The starting design is a 72-residue minibinder that rests its second and third helices against a chemotaxis signal transduction protein from Chamaesiphon.

Target sequence: MVANTLSNKWLESTQQVTPKIELIVFDIGEVSFGIPITKINRVISSIFIGEDFSLTQDVEILDLHHRLSGVSLSTPNAIVIFTGERQQLFGIPIDSVPTIVCVPLDRVRTLPYELRHNSSIGIASHVAVVSDSERDLTVFILAV

Starting binder sequence: GLLYRIFKKYKKKWFRDVKKELLKYKTKKKKTLVNIFIEVLQVFAKHVESDDDVKELFDIAESMIEKVKKPN

Predicted complex (target, then binder):
């Protein structure tokens, strides 16, 4: 009892100095995804989608909506472009407005390896759960 | 630790209860979300090896339940 009480007080006094990661967060259907802001190349709004964008950059389209629901977005609002492994650019078509969410690193959990090969969510490598005054957020994080 | 040993004994009951709670909110709109959450929790439960892992799993499960309860 006393040890737990002292630990709680210590944790409260140190919360303001917690390492954090900034994520670009967007929804695909009901599922929230995040990408470290340091991996973002750019976000292209729907006004510019439809030009020969792929011909000017080697961007591989990662169609998360199709992966989760079986159909592609017919009119995406934007494409989120990020740098993956081996410097490969990936573009995710989205129909939501991305936001920036700051997540304490101690809230980020590695997804077990089994999920990465046997699940529709296997594109994500981590998950974070964050509560704030406006919402509870469970974010599947695409790392690297 | 003690929490981990207790969890190992009751893991199947814990997962059944959490799954039942999540399924209460498996509407047509939330079908994909609920299915992903159930799958993720089932796999996390298999990989629990410490008291800290149990605490993390319980925290994730509670947050997932709260997420599916909220209207869009």
């Amino acid at each position: 009892m006393v040890a737990n009480t002292l630990s709680n007080k210590w944790l409260e006094s140190t919360q303001q100095v917690t390492p954090k990661i900034e994520l670009i967060v967007f929804d695909i259907g009901e599922v929230s995804f995040g990408i470290p802001i340091t991996k973002i190349n750019r976000v292209i709004s729907s006004i510019f989608i439809g030009e020969d964008f792929s011909l000017t950059q080697d961007v591989e389209i990662l169609d998360l909506h199709h992966r989760l629901s079986g159909v592609s977005l017919s009119t995406p609002n934007a494409i989120v472009i990020f740098t993956g492994e081996r410097q490969q650019l990936f573009g995710i078509p989205i129909d939501s407005v991305p936001t920036i969410v700051c997540v304490p690193l101690d809230r980020v959990r590695t997804l077990p390896y089994e999920l990465r090969h046997n699940s529709s969510i296997g594109i994500a490598s981590h998950v974070a759960v964050v509560s704030d005054s406006e919402r509870d957020l469970t974010v599947f994080i695409l790392a690297v | 630790g003690l929490l981990y040993r207790i969890f190992k004994k009751y893991k199947k009951k814990w997962f059944r209860d959490v799954k039942k709670e999540l399924l209460k909110y498996k509407t047509k709109k939330k079908k994909t979300l609920v299915n992903i959450f159930i799958e993720v929790l089932q796999v996390f439960a298999k990989h629990v090896e410490s008291d800290d892992d149990v605490k993390e799993l319980f925290d994730i499960a509670e947050s997932m339940i709260e997420k599916v309860k909220k209207p869009n």

Binder helix 2 lays Ile36, Phe37, Val40, Val43 and Phe44 across a nonpolar patch that includes target Pro112, Leu115, Ile121 and Phe140. Helix 3 faces the target's strands, with Glu56 and Asp59 forming salt bridges to target Arg109 and Arg107, respectively. All structures and binding outcomes here are computed predictions, not laboratory measurements.

## Trial 1: Phe44 and His47

Swapping Phe44 to Leu and His47 to Met in the binder is expected to lower affinity sharply. Both original rings touch target Pro112, and Phe44 also reaches Leu111 and Val127. The variant has no reliable pose, and neither swap can be blamed alone. The start remains the working design.

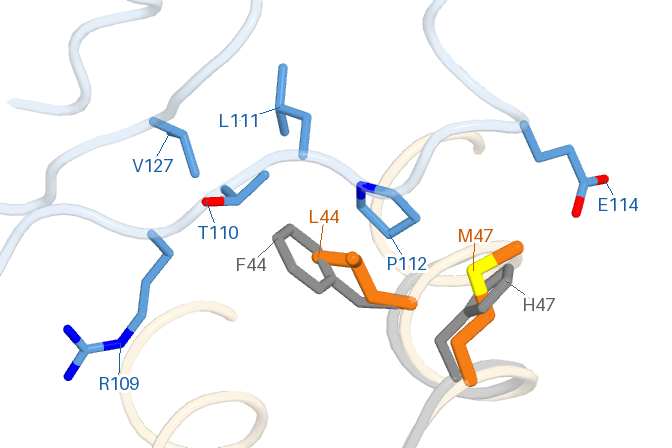
Phe44 to Leu and His47 to Met, overlaid on the earlier pose near target Pro112 and Val127, with old side chains gray, new ones orange and target residues blue. Each close-up shows one of several predicted models, with close polar atoms joined by dashes; the discussion ignores those that don't recur across predictions.

## Trial 2: Phe44 and Glu56

With Phe44 to Met and Glu56 to Tyr, the predicted hold on the target is tighter. Met44 keeps target Pro112 and Val127 but loses Leu111. Tyr56 gives up the salt bridge to target Arg109, lies against Arg107, Arg109, Ala128 and Val129, and hydrogen-bonds to the backbone of Arg107 and Val129. That broader fit may explain the gain, though neither swap is tested alone. Both carry forward.

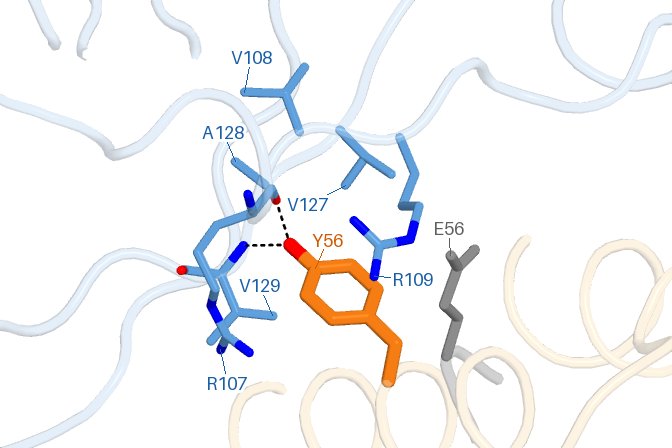
Glu56 to Tyr beside target Arg107, Arg109 and Val129.

## Trial 3: Ile36

Predicted affinity for Ile36 to Leu is compromised. Leucine keeps the contact with target Ile121 and adds Val31, while binder Met44 leaves target Val127. These contacts do not clearly explain the loss. Ile36 stays.

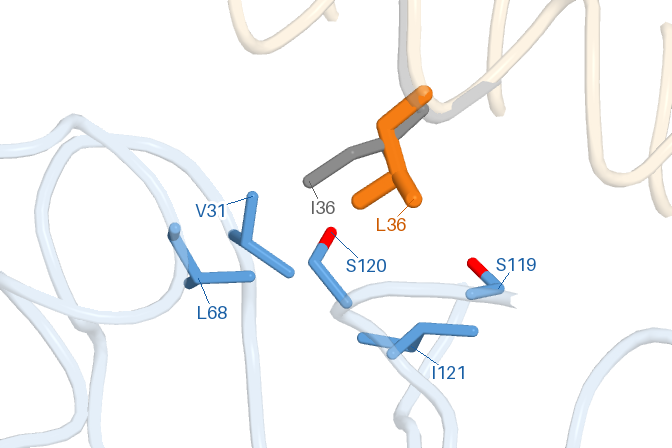
Ile36 to Leu near target Val31 and Ile121.

## Trial 4: Glu39

Glu39 to Arg is expected to lower affinity greatly. Glutamate rests against target Leu115, whereas arginine trades that contact for a salt bridge with Glu114. The new charge pair may be too little to repay the disturbed packing. Glu39 is retained.

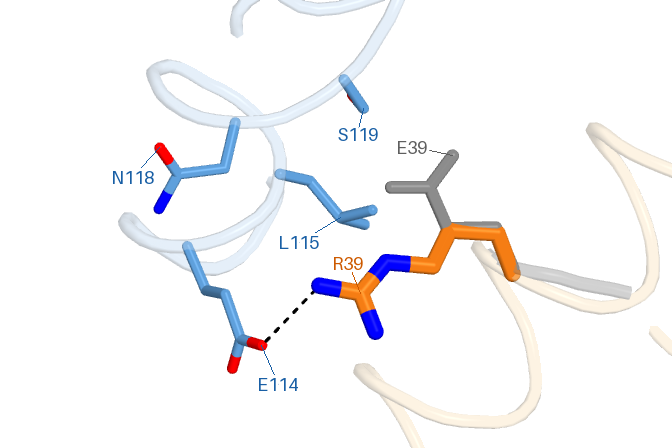
Glu39 to Arg near target Glu114 and Leu115.

## Trial 5: Asn72

Changing Asn72 to His leaves the modelled hold about the same. Either residue only grazes target Glu30 from the binder's tail, which may be why the choice matters little. A new salt bridge from binder Lys30 to that glutamate brings no evident benefit, and Asn72 stays.

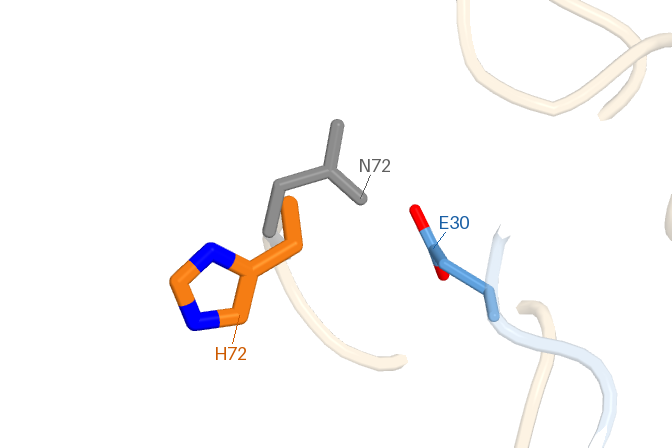
Asn72 to His beside target Glu30.

## Trial 6: Lys67

For Lys67 to Tyr, predicted affinity is severely compromised. In the working design, this helix 3 lysine forms a salt bridge with target Asp27 and lies along Glu30, hydrogen-bonding to its backbone. The variant cannot be placed with confidence, but an uncharged ring plausibly suits this acidic corner poorly. Lys67 remains.

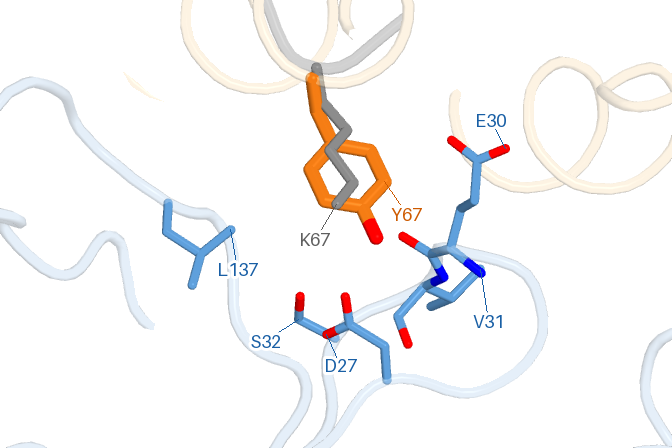
Lys67 to Tyr, overlaid on the earlier pose near target Asp27 and Glu30.

## Trial 7: Val40

Val40 to Leu is expected to weaken binding greatly. Valine sits in the middle of helix 2's contact face, against target Leu115 and Phe140. Leucine is longer and may not fit there, although no dependable pose shows a clash. The swap is dropped.

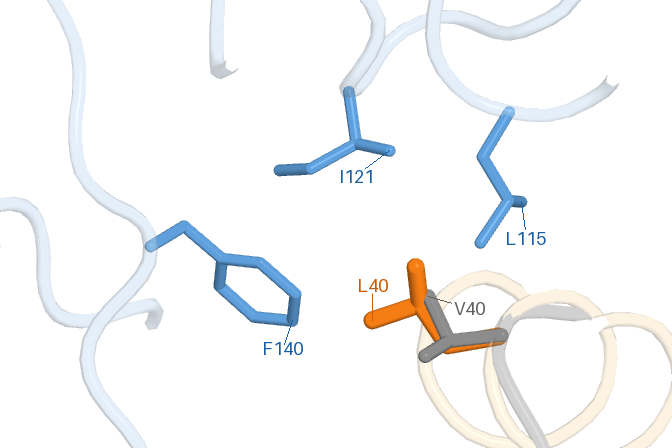
Val40 to Leu, overlaid on the earlier pose near target Leu115 and Phe140.

## Trial 8: Ile36

With Ile36 to Ser, the predicted hold is far looser. Isoleucine meets target Ile121, while the serine variant's placement is uncertain. A small polar group probably covers this surface poorly, and leucine's milder loss suggests that shape matters too. Ile36 is kept.

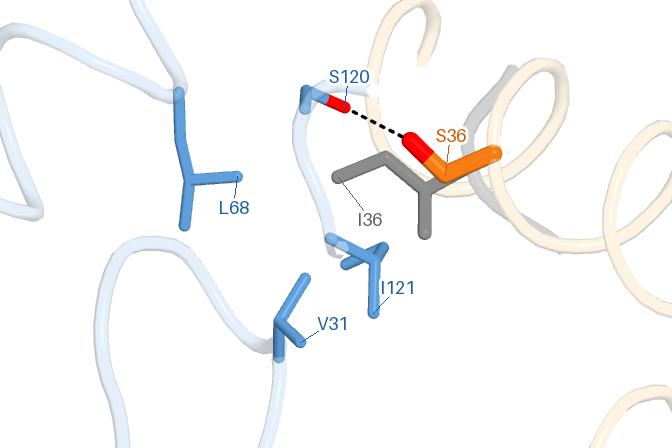
Ile36 to Ser near target Leu68 and Ile121.

## Trial 9: Glu39 and His47

Computed affinity for Glu39 to Lys with His47 to Arg is heavily compromised. Glu39 touches target Leu115, and His47 rests on Pro112 while hydrogen-bonding to Glu114. The variant yields no trustworthy pose. A positive residue at 39 again accompanies a loss, but either swap could be responsible. Neither is kept.

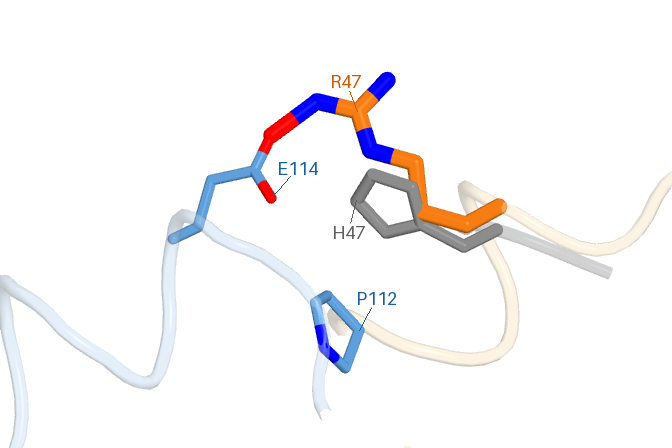
His47 to Arg beside target Pro112 and Glu114.

## Trial 10: Val40

Val40 to Trp is expected to cut affinity sharply. A bulky double ring replaces the small side chain facing target Leu115 and Phe140, and no clear binding arrangement emerges. Taken with the leucine result, this suggests a space with little room to spare. Val40 stays.

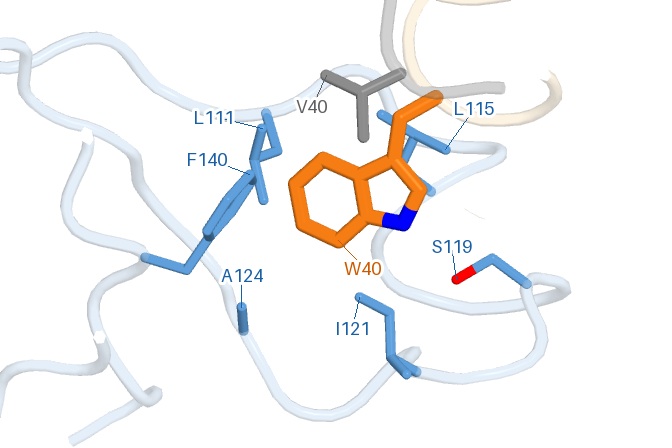
Val40 to Trp among target Leu115, Ile121 and Phe140.

## Trial 11: Tyr56 and Ser63

Changing Tyr56 to Ile and Ser63 to Lys makes the modelled hold much looser. Tyr56 hydrogen-bonds to the target backbone at Arg107 and Val129, and Ser63 does so at Asp136 and Thr138. Losing both hydroxyls may unseat helix 3, but the pose is uncertain and the effects cannot be separated. Both swaps are discarded.

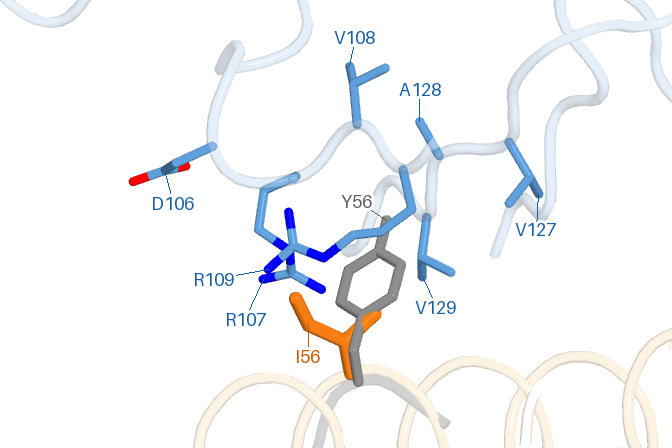
Tyr56 to Ile near target Arg107, Arg109 and Val129.

## Trial 12: Tyr56 and Lys67

For Tyr56 to Asp with Lys67 to Tyr, predicted affinity is greatly reduced. The pair removes the ring lying by target Arg107 and Arg109 and the charge facing Asp27, and leaves no reliable pose. Since Lys67 to Tyr is very damaging alone, this says little about aspartate at 56. The working design is unchanged.

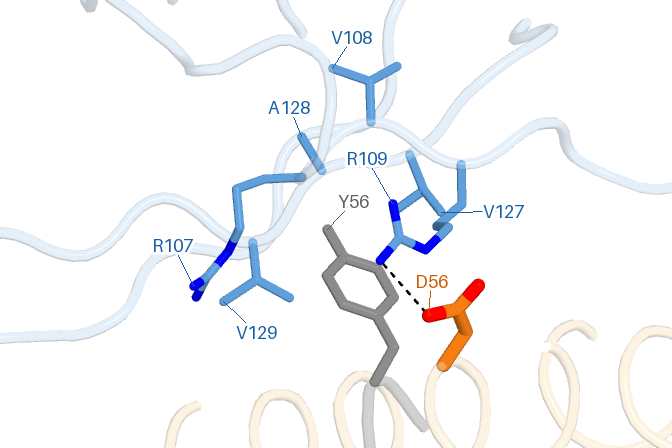
Tyr56 to Asp beside target Arg107 and Arg109.

## Trial 13: Glu66

Glu66 to Lys is expected to raise affinity for the target. The helix 3 glutamate only brushes target Asp136, which shares its negative charge. Lysine settles against that aspartate and forms a salt bridge. Turning repulsion into attraction is the likely benefit, although binder Ile36 and Phe37 also regain contact with target Phe140. Lys66 joins the working design.

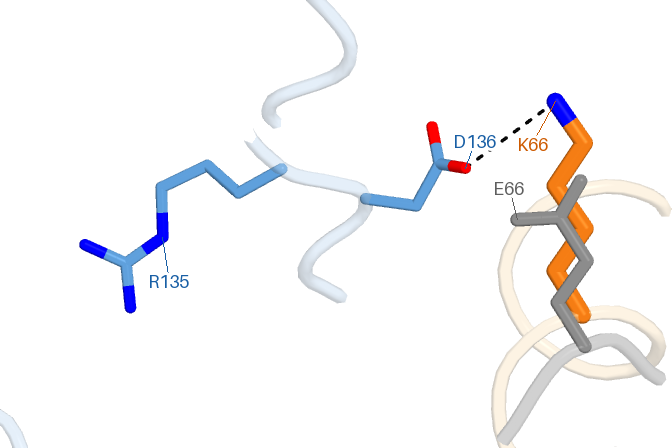
Glu66 to Lys near target Arg135 and Asp136.

## Trial 14: Leu33

With Leu33 to Ala, the predicted hold is tighter. Leucine touches target Glu30 and Val31, and alanine keeps only Glu30. Nearby, binder Thr32, Ile36 and Phe37 gain target Ser69, Leu68 and Val31, respectively, while Ile36 and Phe37 leave target Phe140. The smaller side chain may let this end of helix 2 seat more comfortably. Ala33 carries forward.

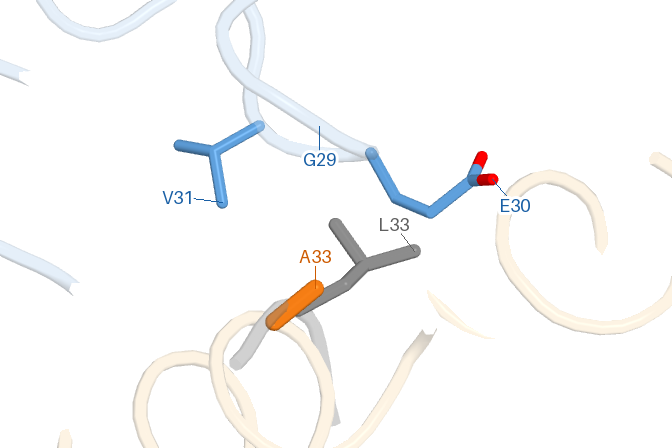
Leu33 to Ala beside target Glu30 and Val31.

## Trial 15: Lys67

Predicted affinity for Lys67 to Arg is essentially unaltered. Arginine preserves the salt bridge to target Asp27 and the contact with Glu30, adding hydrogen bonds to the backbone of Gly29 and Glu30. Set beside the tyrosine result, this suggests that positive charge is what counts here. The working design keeps Lys67.

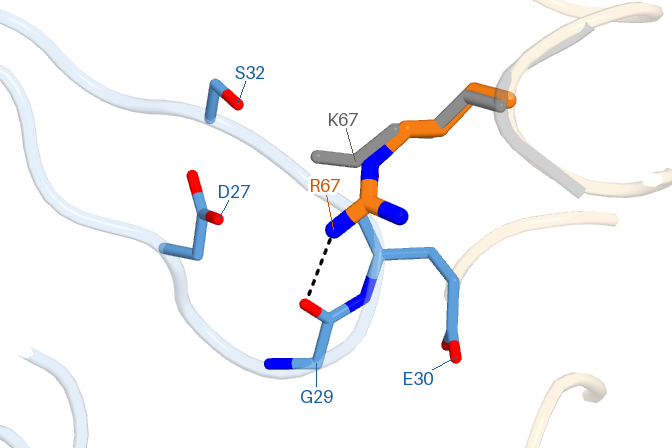
Lys67 to Arg near target Asp27, Gly29 and Glu30.

## Trial 16: Phe37 and Lys66

Phe37 to Leu together with Lys66 to Asn is expected to lower affinity. Leu37 touches target Phe140 where phenylalanine meets Val31. Asn66 loses the salt bridge to target Asp136 and finds no lasting partner. The missing charge is a plausible cause, though the leucine may contribute. Neither swap is adopted.

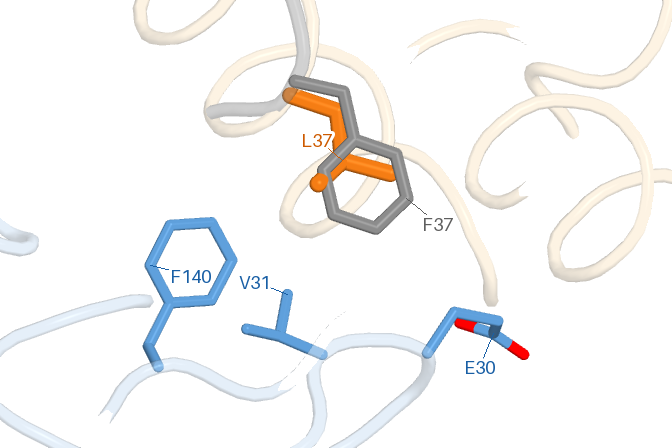
Phe37 to Leu near target Val31 and Phe140.

## What this target wants

The best design of the series carries Leu33 to Ala, Phe44 to Met, Glu56 to Tyr and Glu66 to Lys. It has a confidently modelled interface and is predicted to bind far better than the start.

Final binder sequence: GLLYRIFKKYKKKWFRDVKKELLKYKTKKKKTAVNIFIEVLQVMAKHVESDDDVKYLFDIAESMIKKVKKPN

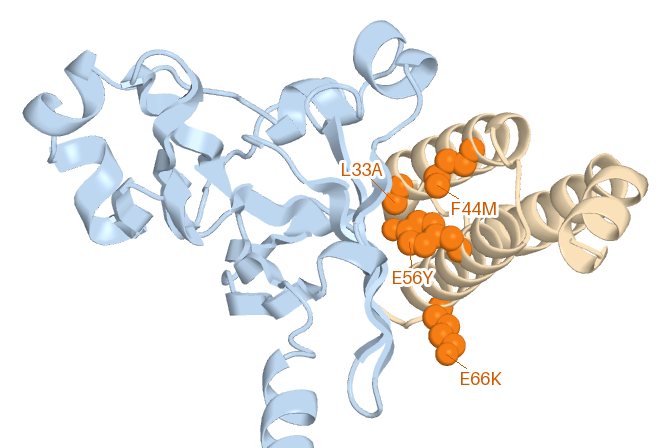
The final complex, with the target pale blue, the binder pale orange and side chains that differ from the start as orange spheres.

On helix 2, the predictions favor nonpolar side chains of closely matched size: isoleucine at 36 against target Leu68 and Ile121, a compact valine at 40 against Leu115 and Phe140, and a small alanine at 33. Binder Met44 and His47 cover target Pro112, though neither is tested alone. At 39, glutamate is preferred to arginine.

On helix 3, they favor polar groups matched to their neighbors. Tyr56 and Ser63 hydrogen-bond to the target's backbone and appear to anchor the helix, on evidence from paired swaps only. Positive side chains suit positions 66 and 67, facing target Asp136 and Asp27, and either lysine or arginine serves at 67.

The predictions argue against enlarging Val40, reshaping Ile36 or making it polar, placing an acid opposite target Asp136, and trading the charge at 67 for an aromatic ring. They also warn against judging a swap by a new salt bridge or hydrogen bond alone, since either can appear without any gain in predicted affinity.